Editing a minibinder against an amphibian transcobalamin-like domain

The surface covered by this 68-residue minibinder consisted of strands and adjoining loops, bearing a mix of aromatic, aliphatic and polar side chains. It belonged to a transcobalamin-like C-terminal domain-containing protein from Amphibia. All complexes were modelled and all binding outcomes predicted from them; nothing was measured.

Target sequence: MLENMPLILHWTAFLILVSYPGVFNEATPLISVEYTIVNNLMGENFKHSIQVLVPEGSVLLQVMKKAAEIRPKEFSFSTEETSLGPFVTAINNLSGSSNEKTYWQFFSEERPLEEGVGTYKTYNKEHILAIFSKF

Starting binder: SEIKKIVELAKRVKKNGSESDKKELKRLMKENGIGGEFDLALLFMFDDFTPEELEEALEKHIKERQKQ

This is the structural model for those sequences.
């Protein structure tokens, strides 16, 4: 039903929806992103994975928000705004610390991300990994 | 070097975030493949590094990413 079953069943409704303001996003297909959080560094170890559906073109922050909506106990997170965008300070109540030089490091398909969570655009069937890491 | 400029701009933005400095910093970081969570943590969240330590850490991290 996430594929806008009413829109598919109503091809004439699709044409109507395109004709009114703010509807362009309804034609955007959903993509599936696997999002895993891992801590083996501090406190109680954990590893949690979730599959989330987001519109194509969604940034990683939107994936994280969807995960937190579905499973808030494990996937809740905090950000701090920087002059360069949001910085993830905590996931699953585990906060990074400048004193301990710990932070949440993000990877896509085993490659460290070179963009922050507010700008990195996800893609279908991508595997995102957040690992609690130390410098 | 551009890494040195990035570190100097980041420290200035952290203290006195003028809009022109922020724009230039974003441009330089994008051109050098800098902007991930490690880079943001290093430049903005950790207060106990000298400029030289920041430059060294960024250069090392960039080199490691290029070794894919």
């Amino acid at each position: 039903m996430l594929e806008n079953m009413p829109l598919i069943l109503h091809w004439t409704a699709f044409l109507i929806l395109v004709s009114y303001p703010g509807v362009f996003n309804e034609a955007t297909p959903l993509i599936s992103v696997e999002y895993t959080i891992v801590n083996n560094l501090m406190g109680e170890n954990f590893k949690h994975s979730i599959q989330v559906l987001v519109p194509e073109g969604s940034v990683l922050l939107q994936v994280m928000k969807k995960a937190a909506e579905i499973r808030p106990k494990e996937f809740s997170f905090s950000t701090e705004e920087t002059s360069l965008g949001p910085f993830v300070t905590a996931i699953n109540n585990l906060s990074g610390s400048s004193n301990e030089k710990t932070y949440w490091q993000f990877f896509s398909e085993e490659r460290p991300l070179e963009e922050g969570v507010g700008t990195y655009k996800t893609y279908n069937k991508e595997h995102i990994l957040a690992i609690f890491s130390k410098f | 070097s551009e890494i040195k400029k990035i570190v100097e701009l980041a420290k200035r933005v952290k203290k006195n975030g003028s809009e022109s400095d922020k724009k230039e910093l974003k441009r330089l970081m994008k051109e050098n493949g800098i902007g991930g969570e490690f880079d943001l943590a290093l430049l903005f969240m950790f207060d106990d590094f000298t400029p030289e330590e920041l430059e060294e850490a960024l250069e090392k991290h960039i080199k490691e990413r290029q070794k894919q």

The binder's third helix supplied most of the starting contacts. Below, residues numbered up to 68 are the binder's, and those from 80 upward are the target's. Each mutant was made from, and compared with, the baseline, meaning the best design so far.

Mutant 1. Lys26, which lay against target Leu84 from helix 2, was changed to Gln. With this edit, predicted binding was comparable, and the baseline stayed. Gln also touched Leu84, suggesting that the contact did not require a charge.

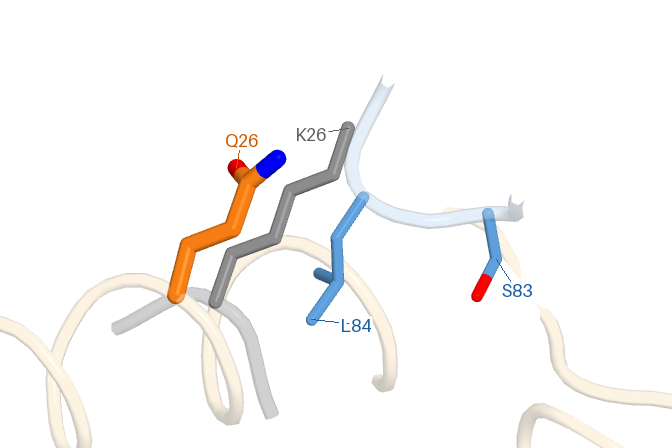
Lys26 to Gln beside target Ser83 and Leu84, with the old side chain gray, the new one orange and target residues blue. Here and below, any dashes link polar atoms that lie close in one sampled model; only those that persist from model to model count as bonds in the text.

Mutant 2. Ala41 in helix 3, touching target Phe87 and Tyr103, became Leu. The variant was predicted to be strongly affinity-enhancing and became the baseline. Leu kept both partners and reached Phe135, probably filling space among the rings that a methyl group had left empty. Binder Leu40, Leu43 and Arg65 also gained contacts.

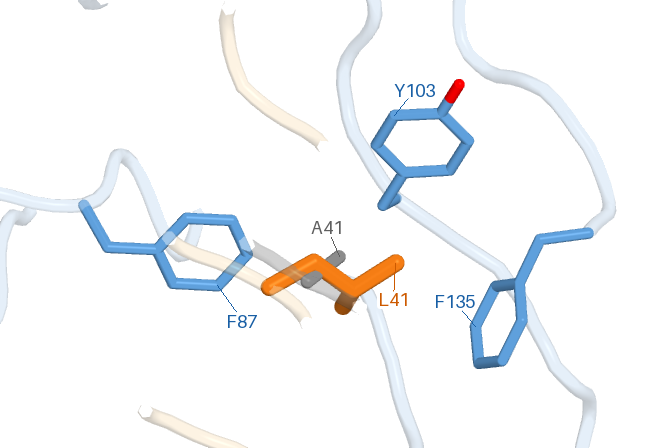
Ala41 to Leu among target Phe87, Tyr103 and Phe135.

Mutant 3. Leu40 in helix 3, resting on target Leu84, Gly85 and Phe87, became Asn. The binder's grip was expected to stay about the same, and Leu was retained. Asn still met Phe87 and hydrogen-bonded to Thr82 and the Pro86 backbone, which may have offset the lost nonpolar contact.

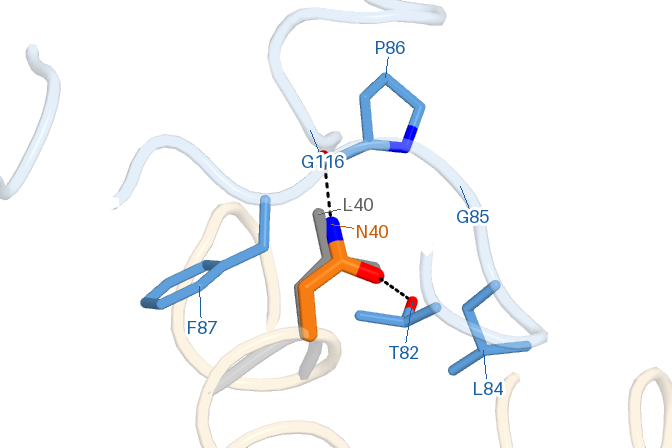
Leu40 to Asn near target Thr82, Leu84, Pro86 and Phe87.

Mutant 4. Phe44 in helix 3, which in this baseline contacted target Glu80, Phe87 and Thr89, became Lys. Modelled target engagement was reduced, and the edit was dropped. Lys formed a salt bridge with Glu80 and kept Phe87 but left Thr89. The charge pair apparently could not replace the ring's broad surface.

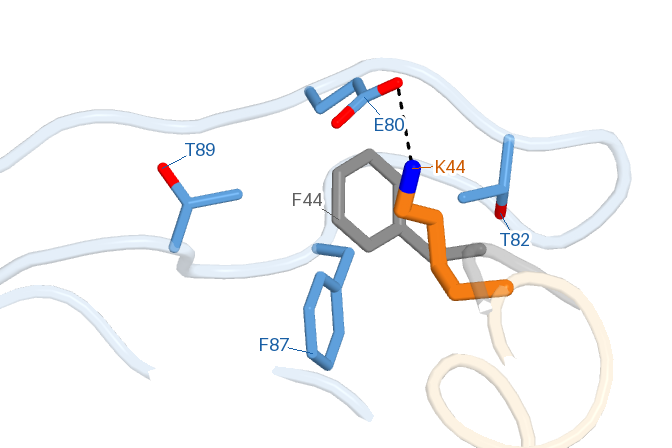
Phe44 to Lys near target Glu80, Phe87 and Thr89.

Mutant 5. Gly35, a loop residue grazing target Leu113 and Glu114, became Ala, while Phe44, against Glu80, Phe87 and Thr89, became Glu. With both in place, the modelled binder fell far short of the baseline. It could not be placed reliably, so no contacts could be read. Repulsion from Glu80 or strain in the loop was plausible, but the two could not be separated.

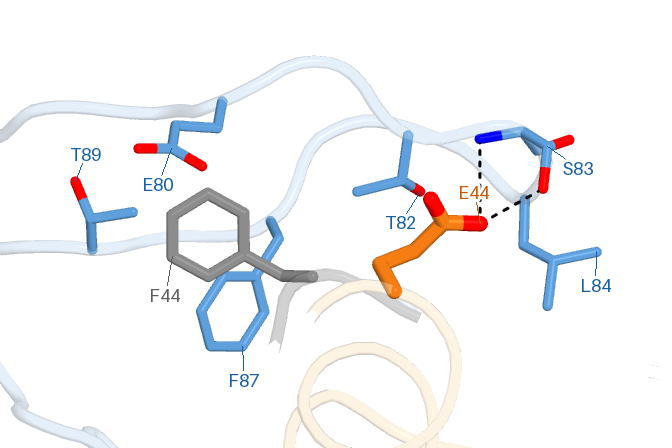
Phe44 to Glu with target Glu80, Phe87 and Thr89.

Mutant 6. Phe49, in the loop after helix 3 and touching target Ser98 and Phe135, became Thr. On this prediction, the edit made binding far weaker. Thr found no lasting partner, probably being too short, and binder Lys60 also parted from Phe135.

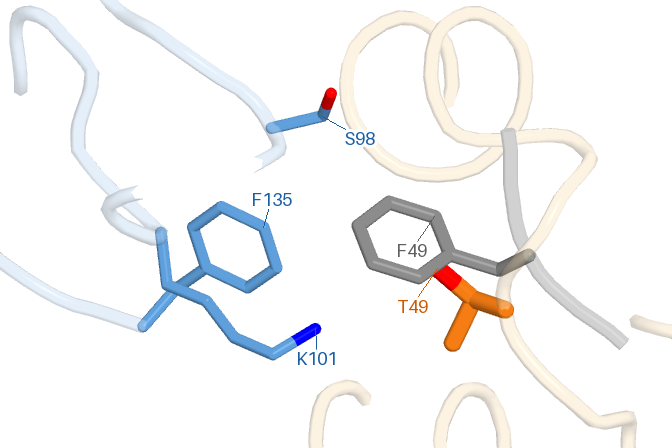
Phe49 to Thr near target Ser98, Lys101 and Phe135.

Mutant 7. The same Phe49, against Ser98 and Phe135, became Met. Binding was predicted to be poorer, so Phe stayed. Met reached Phe135 but not Ser98, and binder Asp48 lost its hydrogen bond to Ser98. A flexible nonpolar chain seemed to replace the ring only in part.

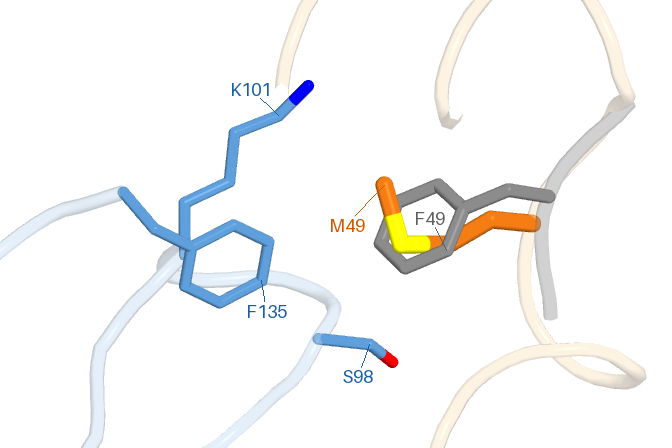
Phe49 to Met near target Ser98, Lys101 and Phe135.

Mutant 8. Leu41, seated among target Phe87, Tyr103 and Phe135, became Ile. This variant was computed to be affinity-lowering. Ile touched the same rings, but binder Phe38 lost Tyr103 and Leu43 lost Thr82. Branching closer to the backbone may have shifted how the helix sat.

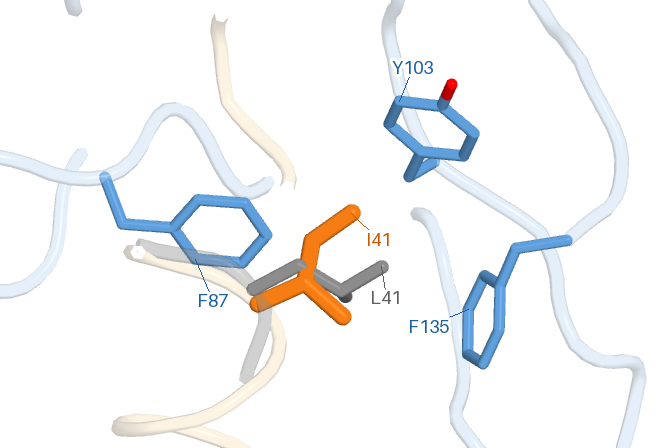
Leu41 to Ile among target Phe87, Tyr103 and Phe135.

Mutant 9. Leu41, in that same aromatic cluster, became His. With His present, the binder's hold was expected to loosen greatly, and Leu remained. His kept Phe87 and Tyr103 and hydrogen-bonded to the Val88 backbone, but lost Phe135. Burying a polar ring probably cost more than the bond returned.

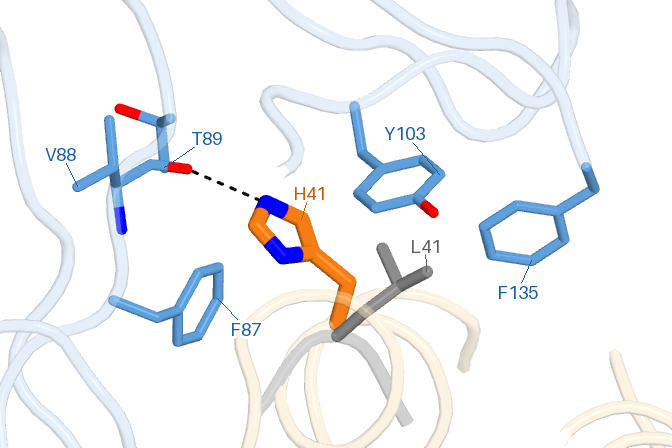
Leu41 to His near target Phe87, Val88, Tyr103 and Phe135.

Mutant 10. Arg65 in helix 4, leaning on target Pro112, became Ala. Predicted engagement was reduced relative to the baseline. Ala made no persistent contact, suggesting that a long side chain was useful at this edge of the site.

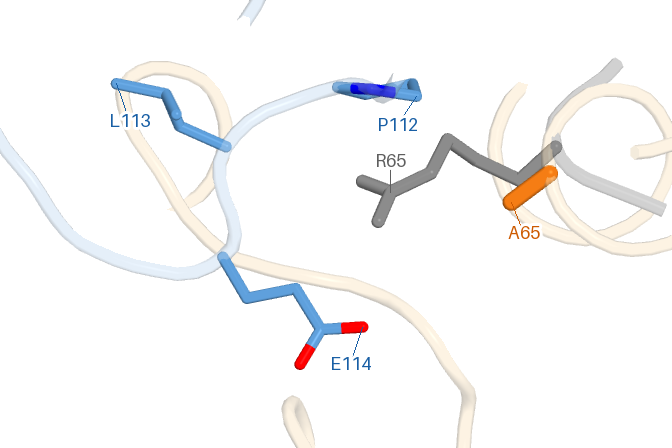
Arg65 to Ala near target Pro112, Leu113 and Glu114.

Mutant 11. Lys60 in helix 4, touching target Phe135, became Arg. In the model, the binder appeared to match the baseline, which was kept. Arg sat near the similarly charged Lys101 instead of on Phe135, and these contacts did not explain the absence of a penalty.

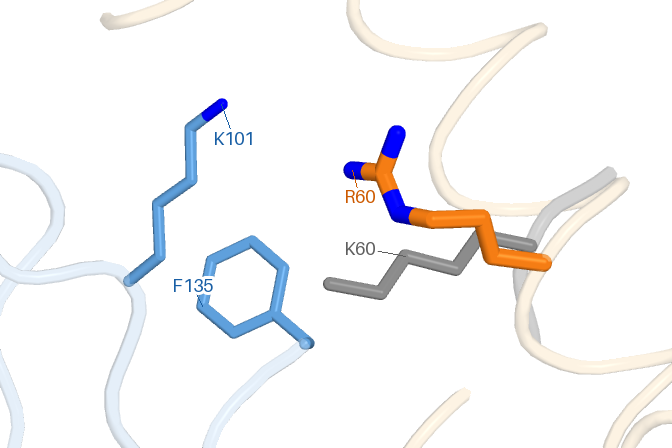
Lys60 to Arg near target Lys101 and Phe135.

Mutant 12. Met45 in helix 3, against target Ser97, Ser98 and Phe135, became Phe. The prediction was for stronger binding, and the edit entered the baseline. Phe kept those partners and added Phe87, while binder Phe49 gained Lys101. The rigid ring probably filled the space between Phe87 and Phe135 more completely.

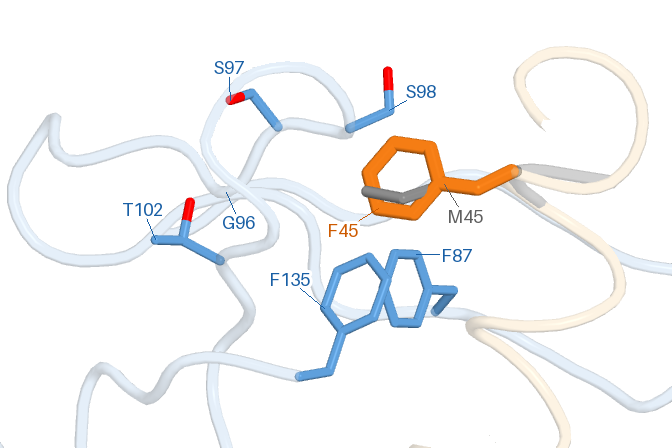
Met45 to Phe near target Phe87, Ser97, Ser98 and Phe135.

Mutant 13. Lys26, on target Leu84, became Arg, and Phe44, on Glu80, Phe87 and Thr89, became Leu. With both edits made, predicted binding was far poorer, and neither was kept. Arg only brushed Leu84, Leu44 missed Thr89, and binder Leu43 lost Thr82. Losing the ring may have mattered, as in mutant 4, but neither edit was tested alone.

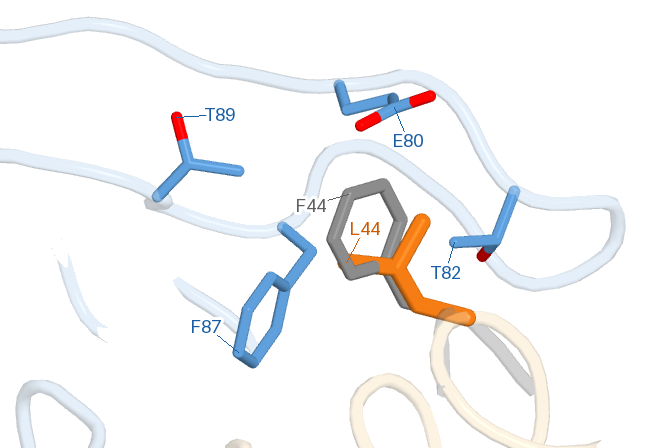
Phe44 to Leu near target Glu80, Thr82, Phe87 and Thr89.

Mutant 14. Early in helix 3, Glu37 became Gln and Asp39 became Pro. Glu had touched target Tyr103 and Phe106 and hydrogen-bonded to the Val117 backbone, while Asp had rested on Leu84. The pair was predicted to be affinity-enhancing and was carried forward. Gln added contacts with Phe87 and Val88 and switched its hydrogen bonding to the backbones of Val88 and Trp104; Pro scarcely met Leu84. An amide, able to both donate and accept hydrogen bonds, may have suited this site, and Pro may have steadied the helix's first turn. The credit could not be divided.

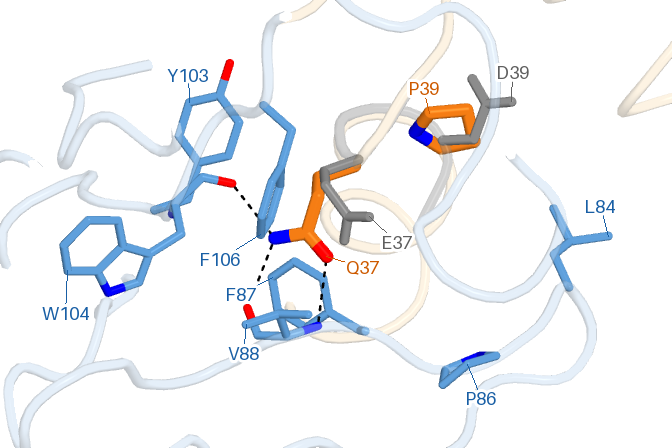
Glu37 to Gln and Asp39 to Pro near target Leu84, Val88, Tyr103 and Trp104.

Mutant 15. Leu43 in helix 3, on target Thr82 and Leu84, became Phe, and Arg65, on Pro112, became His. The binder's hold was expected to loosen, so the baseline stood. Phe43 traded Thr82 for Ser83, while His kept Pro112 and hydrogen-bonded to Gln105. Binder Lys22, Phe45 and Phe49 all lost contacts, hinting that the pair disturbed the wider fit.

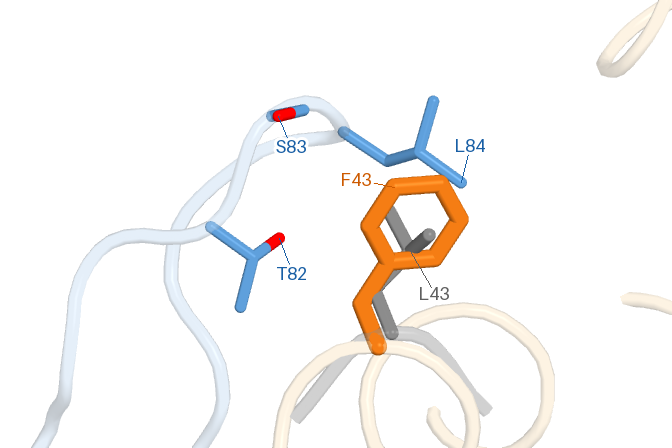
Leu43 to Phe near target Thr82, Ser83 and Leu84.

Mutant 16. Phe45, touching target Phe87, Ser97, Ser98 and Phe135, became Tyr. Computed engagement was comparable to the baseline, and Phe was retained. Tyr hydrogen-bonded to the Gly96 backbone but gave up Phe135, apparently an even trade.

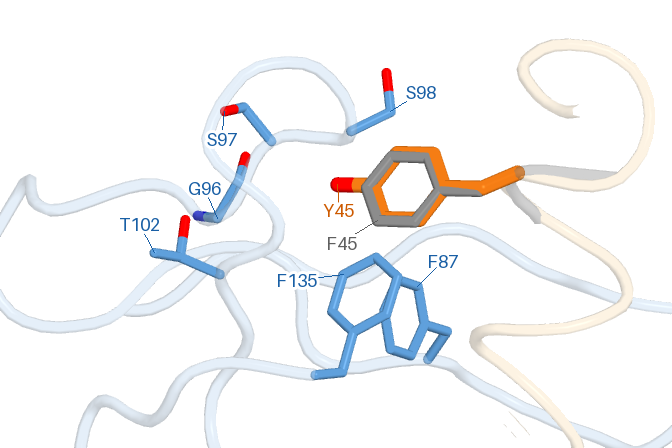
Phe45 to Tyr near target Phe87, Gly96, Ser98 and Phe135.

The best design overall was mutant 14, carrying Glu37 to Gln, Asp39 to Pro, Ala41 to Leu and Met45 to Phe. It was predicted to bind far better than the start, with a confidently modelled interface.

Final binder: SEIKKIVELAKRVKKNGSESDKKELKRLMKENGIGGQFPLLLLFFFDDFTPEELEEALEKHIKERQKQ

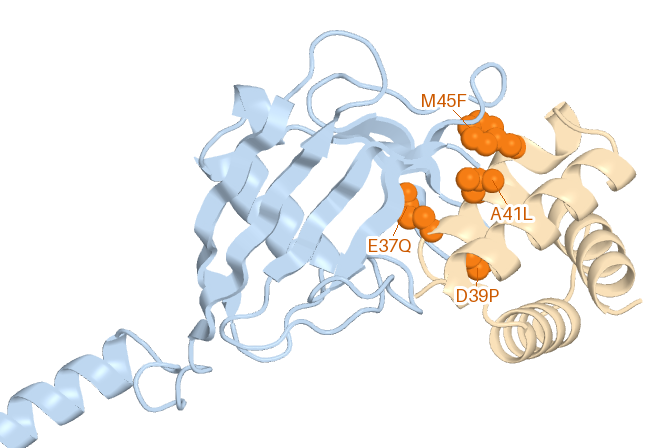
The final complex, with the target pale blue, the binder pale orange and side chains that differ from the start as orange spheres.

The predictions favored a nonpolar face on helix 3, fitted to target Phe87, Tyr103 and Phe135. That meant Leu at binder position 41, Phe or Tyr at 45, and Phe at 44 and at nearby loop position 49. They also favored Gln37, bonding to the target's backbone, together with Pro39, and the long Arg65 against Pro112. Positions 26, 40 and 60 each tolerated the one alternative tested alone. The changes to avoid were a small, beta-branched or polar residue at 41, loss of the ring at 44 or 49, shortening Arg65 to Ala, and pairing Phe43 with His65. At 41 and 44, a new hydrogen bond or salt bridge did not make up for lost nonpolar fit.